A glutamate, with an aspartate beside it, gives a charged edge to an otherwise largely hydrophobic helix on the target, 6-carboxy-5,6,7,8-tetrahydropterin synthase from Actinomycetes. A 74-residue minibinder lays two helices across this stretch and a nearby loop. All structures and binding outcomes here are computed estimates, with nothing measured.

Target sequence: MNQVTVRHNFETAHRLPHLGGKCQNLHGHSWWAEVTVAGDLNDQGIVVDFGTLKRHLREWIDTHLDHGAMLGDLDPLVPALEEDGGKLFRFGVAEPSKGLDWPTVENVAELLARVTDDCIDAAGWRGVAVTRVRVTETHVNAAEVVR

Starting binder: GDDDDDAAVSFHAQLILRLLRRGKPELALVVFEVQFPRYLDDDDDDDDDDDDDDEYLYDVAKALRARIRRALAQ

Structure prediction before any mutation:
């Protein structure tokens, strides 16, 4: 089975108040997402059209995450940031984050895996699946979904 | 790491002031309680550290608290 990988970065703030300590501060990172999809080669010798996959991932991230904030829906800052009017992604309620209650690096990786699932479905690509999403938050912190 | 307290303090202070200007002191208080109590010796548990090292952050937190309290009283 052949694999293809796309990468995209974004600038997004988050906080994890349920963990305490320094995680309680709203703080931005330069995030990187690396998304791998796998499938058999089609009649044109490719797994998927890179341009379409990259564009969908970029457009989703630019719309929902980039230059904004990610918060758990139970974060007490949610009403304040909504009143202020900035871009806010509410983990646990915004699609496709059901069951992902806080914007941990692990949950961001799962979120982007689900976003890519939706891209594959919308594109009608058969025999193609997300196999890996790696998200880096800093040079010391990363998480990976493997399927 | 990427924990820049000065950037976080600036962001939250500006958010508080915007919320106060919009007539939302209860939300401004929530933002204050997230970021600023660590810079104040607000309770009577005095560790006797009259410390000038954090005078800027103490002054900012104290001023924001006073503004929020005044707005809540209206």
């Amino acid at each position: 089975m052949n694999q293809v990988t796309v990468r995209h970065n974004f600038e997004t703030a988050h906080r994890l108040p349920h963990l305490g300590g320094k995680c309680q501060n709203l703080h931005g990172h330069s995030w990187w997402a690396e998304v791998t999809v796998a499938g058999d080669l089609n009649d044109q010798g490719i797994v998927v059209d890179f341009g379409t996959l990259k564009r969908h991932l970029r457009e989703w991230i630019d719309t929902h995450l980039d230059h904004g904030a990610m918060l758990g829906d139970l974060d007490p800052l949610v009403p304040a940031l909504e009143e202020d009017g900035g871009k806010l992604f509410r983990f646990g309620v915004a699609e496709p984050s059901k069951g992902l209650d806080w914007p941990t690096v692990e949950n961001v990786a799962e979120l982007l895996a689900r976003v890519t699932d939706d891209c594959i479905d919308a594109a009608g690509w058969r025999g193609v699946a997300v196999t890996r999403v790696r998200v880096t938050e800093t040079h010391v912190n990363a998480a990976e979904v493997v399927r | 790491g990427d924990d820049d307290d000065d950037a976080a303090v600036s962001f939250h202070a500006q958010l508080i002031l915007r919320l106060l200007r919009r007539g939302k002191p209860e939300l401004a208080l929530v933002v204050f309680e997230v970021q600023f109590p660590r810079y104040l010796d607000d309770d009577d548990d005095d560790d006797d550290d009259d410390d000038d090292d954090d005078e800027y952050l103490y002054d900012v937190a104290k001023a924001l608290r006073a503004r929020i309290r005044r707005a809540l009283a209206q």

Changes are always to the binder. Each round is compared with the baseline, the best design so far.

Problem 1. Second-helix L27 rests on target P79, A80 and E83, and V34 on target L77. What do L27M and V34E do?

Solution. The variant ranks lower, with no reliable pose. Placing a charge against leucine may be costly.

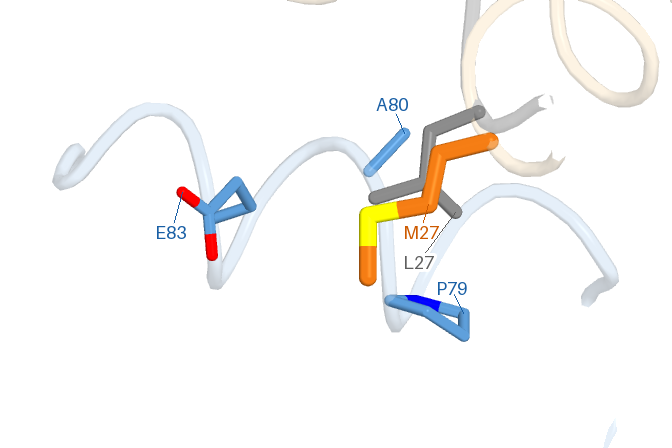
L27M beside target P79, A80 and E83, with the old side chain gray, the new orange and target residues blue. Dashes in these pictures mark polar contacts in a single prediction; the text goes by what most predictions agree on, which may be fewer bonds.

Problem 2. Loop residue D2 has no lasting target contact. How does D2K fare with L27F, at the position facing target P79, A80 and E83?

Solution. Predicted binding is much weaker, and the pose is uncertain. The ring may be too bulky there.

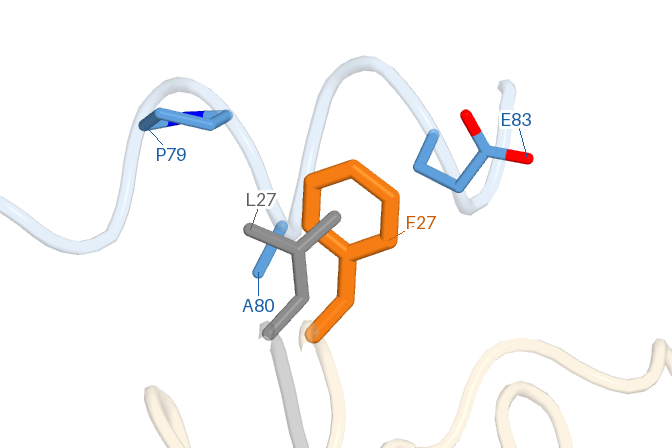
L27F with target P79, A80 and E83.

Problem 3. On the first helix, F11 touches target L26 and L81, L15 target L81 and D84, and L19 target E83. What follows from F11V, L15Y and L19I, plus V34I against target L77?

Solution. This ranks far lower and finds no dependable placement. Reshaping so many hydrophobic side chains probably spoils the fit.

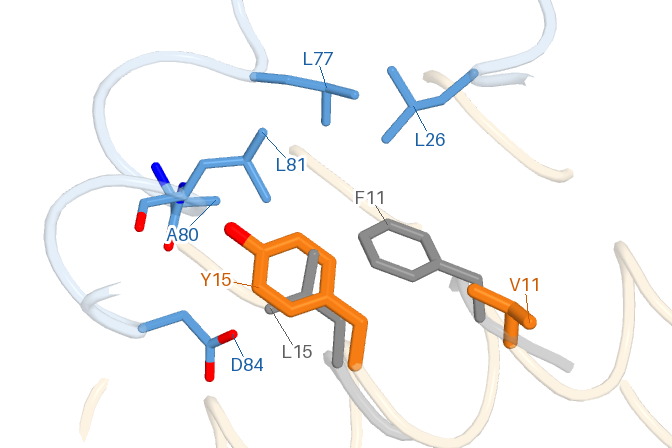
L15Y and F11V overlaid on the earlier pose, near target L26, L81 and D84.

Problem 4. First-helix H12 leans on target L26. What about H12M, with D2M away from the interface?

Solution. The pair is predicted to bind much more tightly and becomes the baseline. M12 reaches target L77 as well as L26, while M2 stays unengaged. Flexible, nonpolar methionine plausibly bridges the leucines, though it is not tested alone.

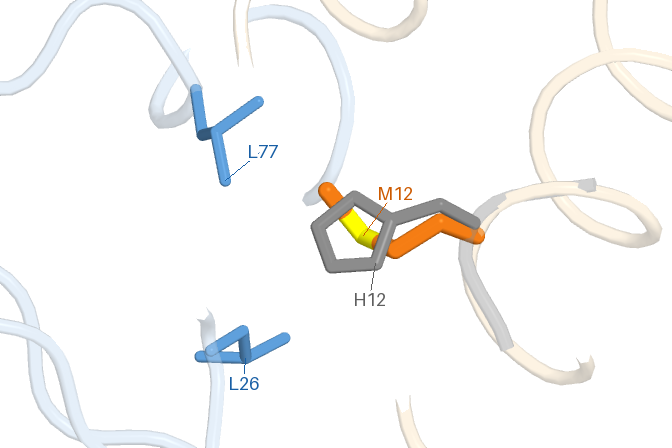
H12M with target L26 and L77.

Problem 5. M12 spans target L26 and L77, and L27 covers target P79, A80 and E83. How do M12L and L27Y compare?

Solution. They are computed to be strongly unfavorable. Y27 keeps the same partners, but L12 loses target L77, suggesting that reach matters.

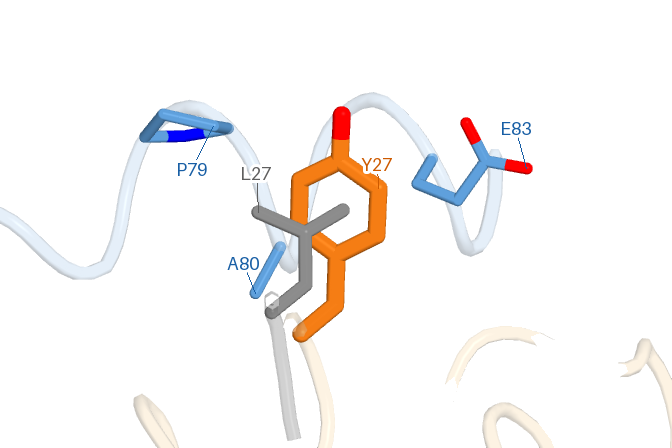
L27Y with target P79, A80 and E83.

Problem 6. First-helix D5 grazes target N25, and L19 lies against target E83. What happens with D5E and L19K?

Solution. The design ranks far lower, without a trustworthy pose. Lysine could pair with glutamate, but leucine's packing may matter more.

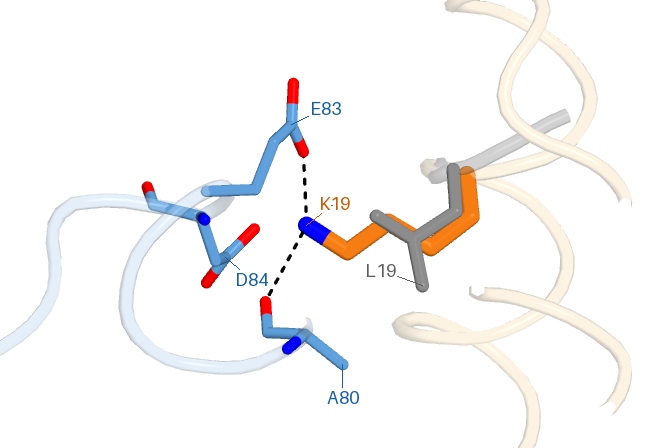
L19K with target A80, E83 and D84.

Problem 7. V34 touches target L77, and second-helix R38 hydrogen-bonds to target N25. What do V34A and R38K bring?

Solution. Weaker binding is predicted. Both contacts survive and so explain little, though alanine offers less hydrophobic surface.

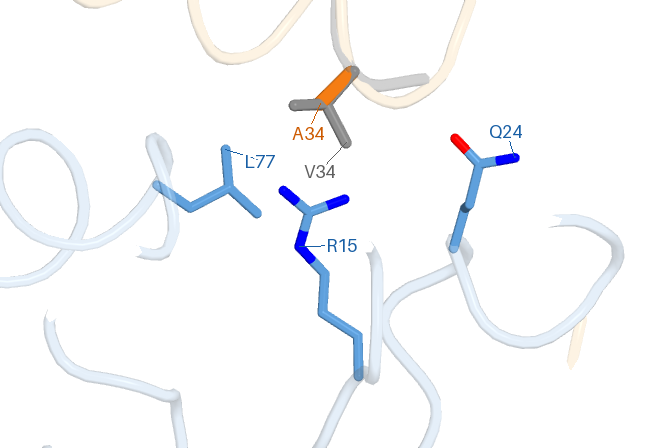
V34A with target R15, Q24 and L77.

Problem 8. L15 meets target L81 and D84, and second-helix V31 meets target L77. Where do L15I and V31E leave the design?

Solution. It ranks far lower, with no clear docking position. A carboxylate pressed against leucine is a likely culprit.

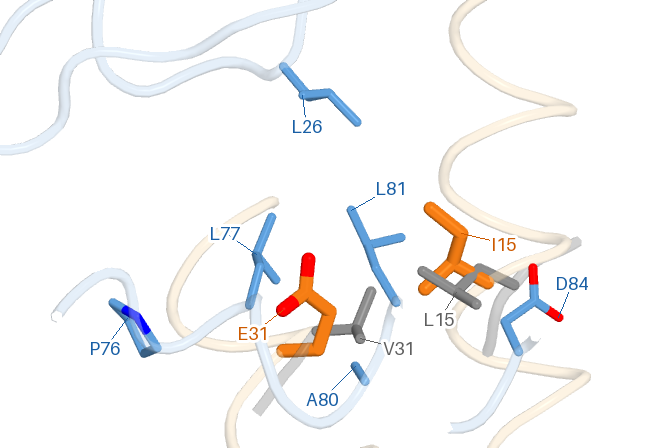
L15I and V31E overlaid on the earlier pose, near target L77, L81 and D84.

Problem 9. First-helix R22 forms a salt bridge with target E83 and hydrogen-bonds to its backbone. What comes of R22K with L15V, which faces target L81 and D84?

Solution. Tighter binding is predicted, and both changes join the baseline. V15 keeps its partners, while K22 gives up the salt bridge and bonds to the backbone of target E83 and D84. Binder L19 gains target A80, and binder Q35 bonds to the target L26 backbone. F11 loses target L81, and R38 its bond to target N25. Smaller side chains may let the helices settle differently.

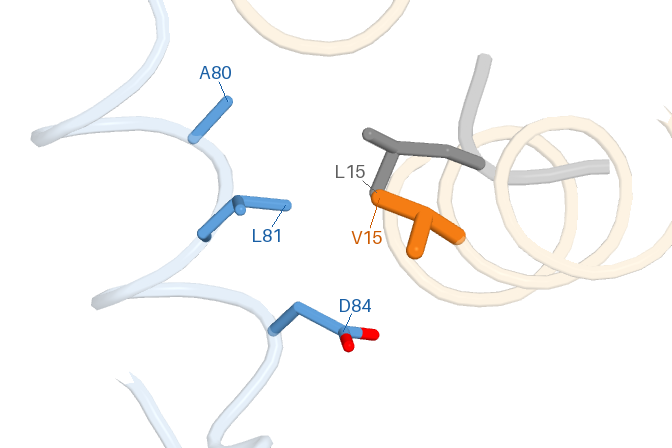
L15V with target A80, L81 and D84.

Problem 10. V15 sits on target L81 and D84, and K22 bonds to backbone at target E83 and D84. What is the effect of V15M and K22R?

Solution. The pair is computed to be very unfavorable. M15 keeps its partners and the salt bridge returns, but L19 loses target A80 and Q35 its backbone bond. Larger side chains may undo the previous settling.

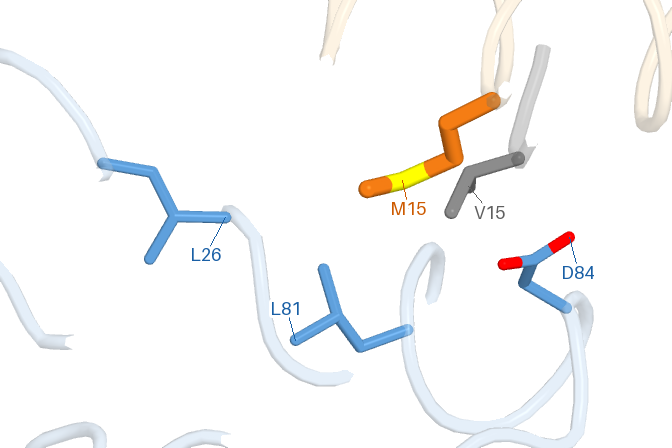
V15M with target L26, L81 and D84.

Problem 11. F11 contacts target L26, and V31 target L77. How do F11I and V31L perform?

Solution. They rank far lower. I11 loses steady contact. L31 still meets target L77, but M12 no longer does, and V15 loses target L81. The longer leucine may crowd M12 out.

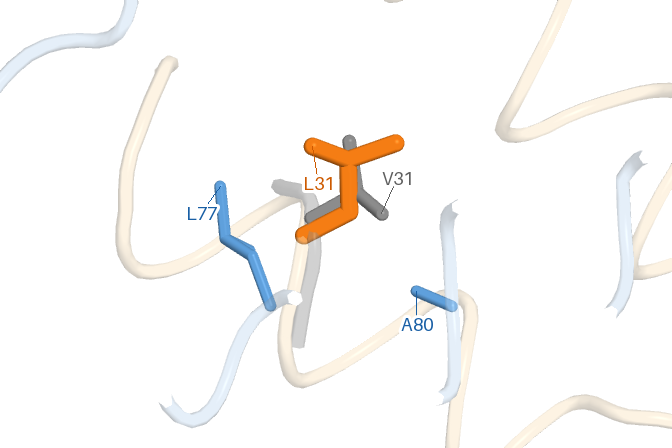
V31L with target L77 and A80.

Problem 12. M12 and V31 share target L77, first-helix R18 forms a salt bridge with target D84, and K22 bonds to the neighboring backbone. What about M12G, R18M, K22E and V31E?

Solution. Much weaker binding is predicted, with no credible pose. The changes strip away hydrophobic surface and make the binder more negative near an acidic edge, and either could hurt.

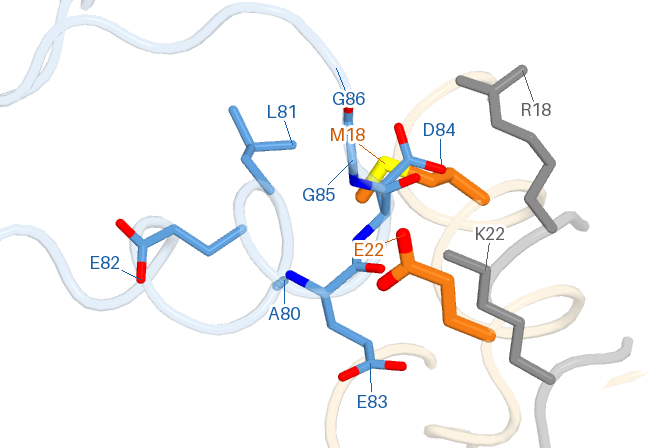
K22E and R18M overlaid on the earlier pose, near target E82, E83 and D84.

Problem 13. L19 now covers target A80, E83 and D84, while V31 touches target L77. What do L19P and V31E do?

Solution. The variant ranks far lower and lacks a settled pose. Proline probably disrupts the helix, adding to the cost of charge against leucine.

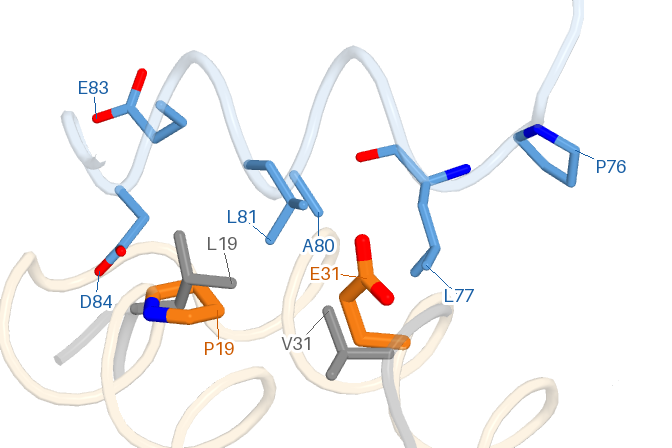
V31E and L19P overlaid on the earlier pose, near target L77, A80 and E83.

Problem 14. M12 touches target L26 and L77, V15 target L81 and D84, and L27 target P79, A80 and E83. R38 brushes target N25. How do M12L, V15I, L27D and R38P fare?

Solution. Together they are computed to be highly unfavorable. D27 loses target P79 and approaches the like charge of target E83, probably causing repulsion. I15 keeps its partners and F11 gains target A69, but L12 loses target L77, L19 loses target A80, and P38 is unengaged.

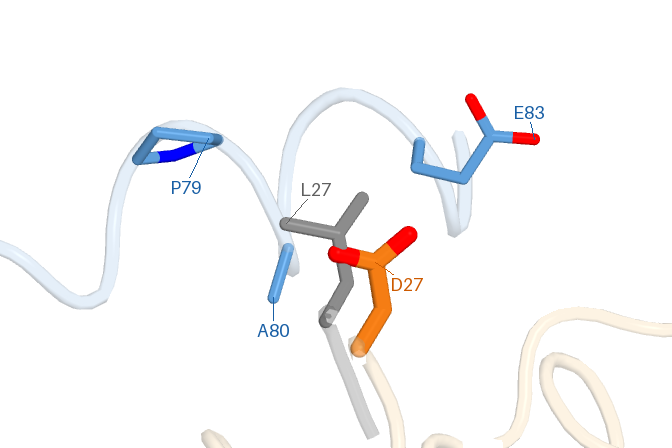
L27D with target P79, A80 and E83.

Problem 15. V31 rests on target L77, and R38 only skims target N25. What results from V31L and R38Q?

Solution. The design is predicted to bind much more weakly. L31 adds target A80, and Q38 has no steady partner. M12 again loses target L77, supporting the crowding explanation.

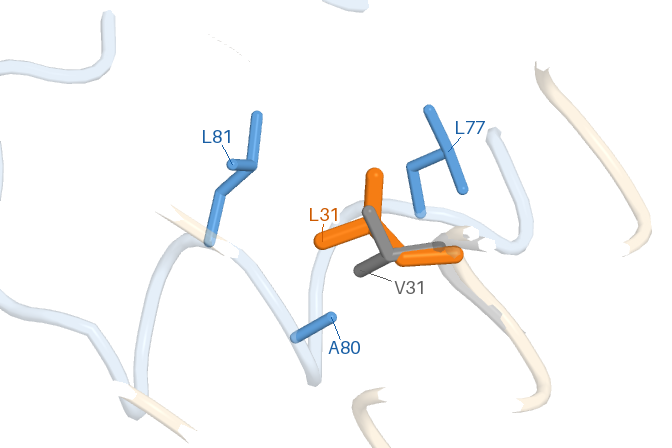
V31L with target L77, A80 and L81.

Problem 16. F11 touches target L26, and second-helix V30 target P76 and L77. Second-helix Y39 and loop residue D44 have no regular partners. What about F11Y, V30T, Y39F and D44V?

Solution. This ranks higher and becomes the baseline. Y11 keeps target L26, T30 keeps only target P76, and F39 and V44 remain unengaged. The contacts do not explain the gain.

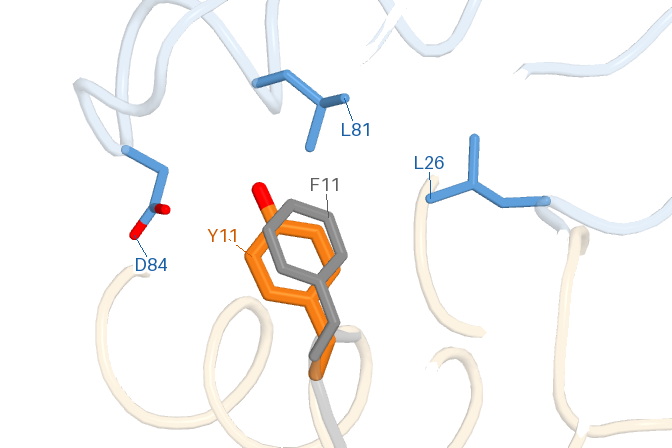
F11Y with target L26, L81 and D84.

Problem 17. V15 lies against target L81 and D84, and R18 pairs with the latter's charge. What happens with V15L and R18P?

Solution. Predicted binding is much weaker, and no convincing pose emerges. Leucine held a pose here earlier, so the likelier cause is proline, which cannot form the salt bridge and strains helices.

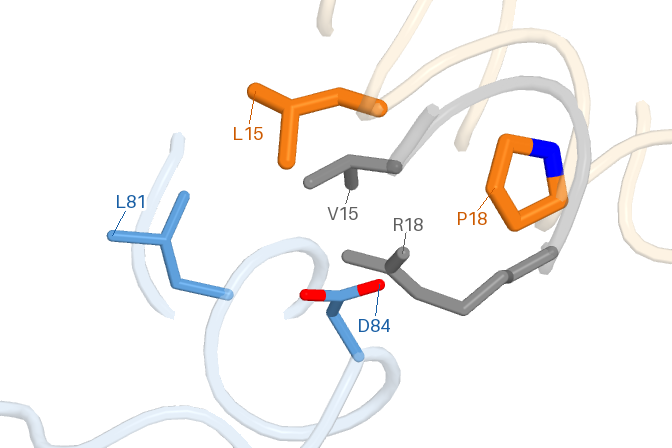
V15L and R18P overlaid on the earlier pose, near target L81 and D84.

The best design comes from round 16 and carries D2M, F11Y, H12M, L15V, R22K, V30T, Y39F and D44V. It ranks far above the start, with a confidently predicted interface.

Final binder: GMDDDDAAVSYMAQVILRLLRKGKPELALTVFEVQFPRFLDDDVDDDDDDDDDDEYLYDVAKALRARIRRALAQ

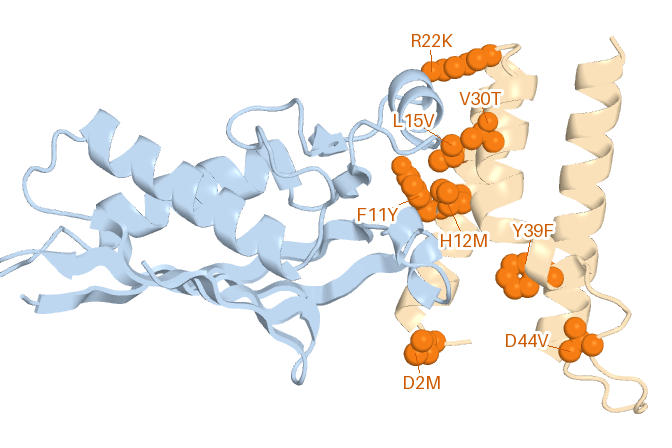
The final complex, with the target pale blue, the binder pale orange and side chains differing from the start as orange spheres.

Since changes always came in groups, preferences at single positions are inferences. The predictions favor covering the target's leucines with well-sized side chains: an aromatic ring at binder position 11 against target L26, methionine at 12 spanning target L26 and L77, and compact valines at 15 against target L81 and at 31 and 34 against target L77. Binder L19 and L27 cover target A80 and E83.

At the edges, the predictions favor binder R18 paired with target D84, K22 bonded to the target E83 backbone, and Q35 bonded to the target L26 backbone. They disfavor acidic side chains facing target L77 or E83, aromatic rings at binder position 27, extra bulk at 15 or 31, and proline within the contacting helices.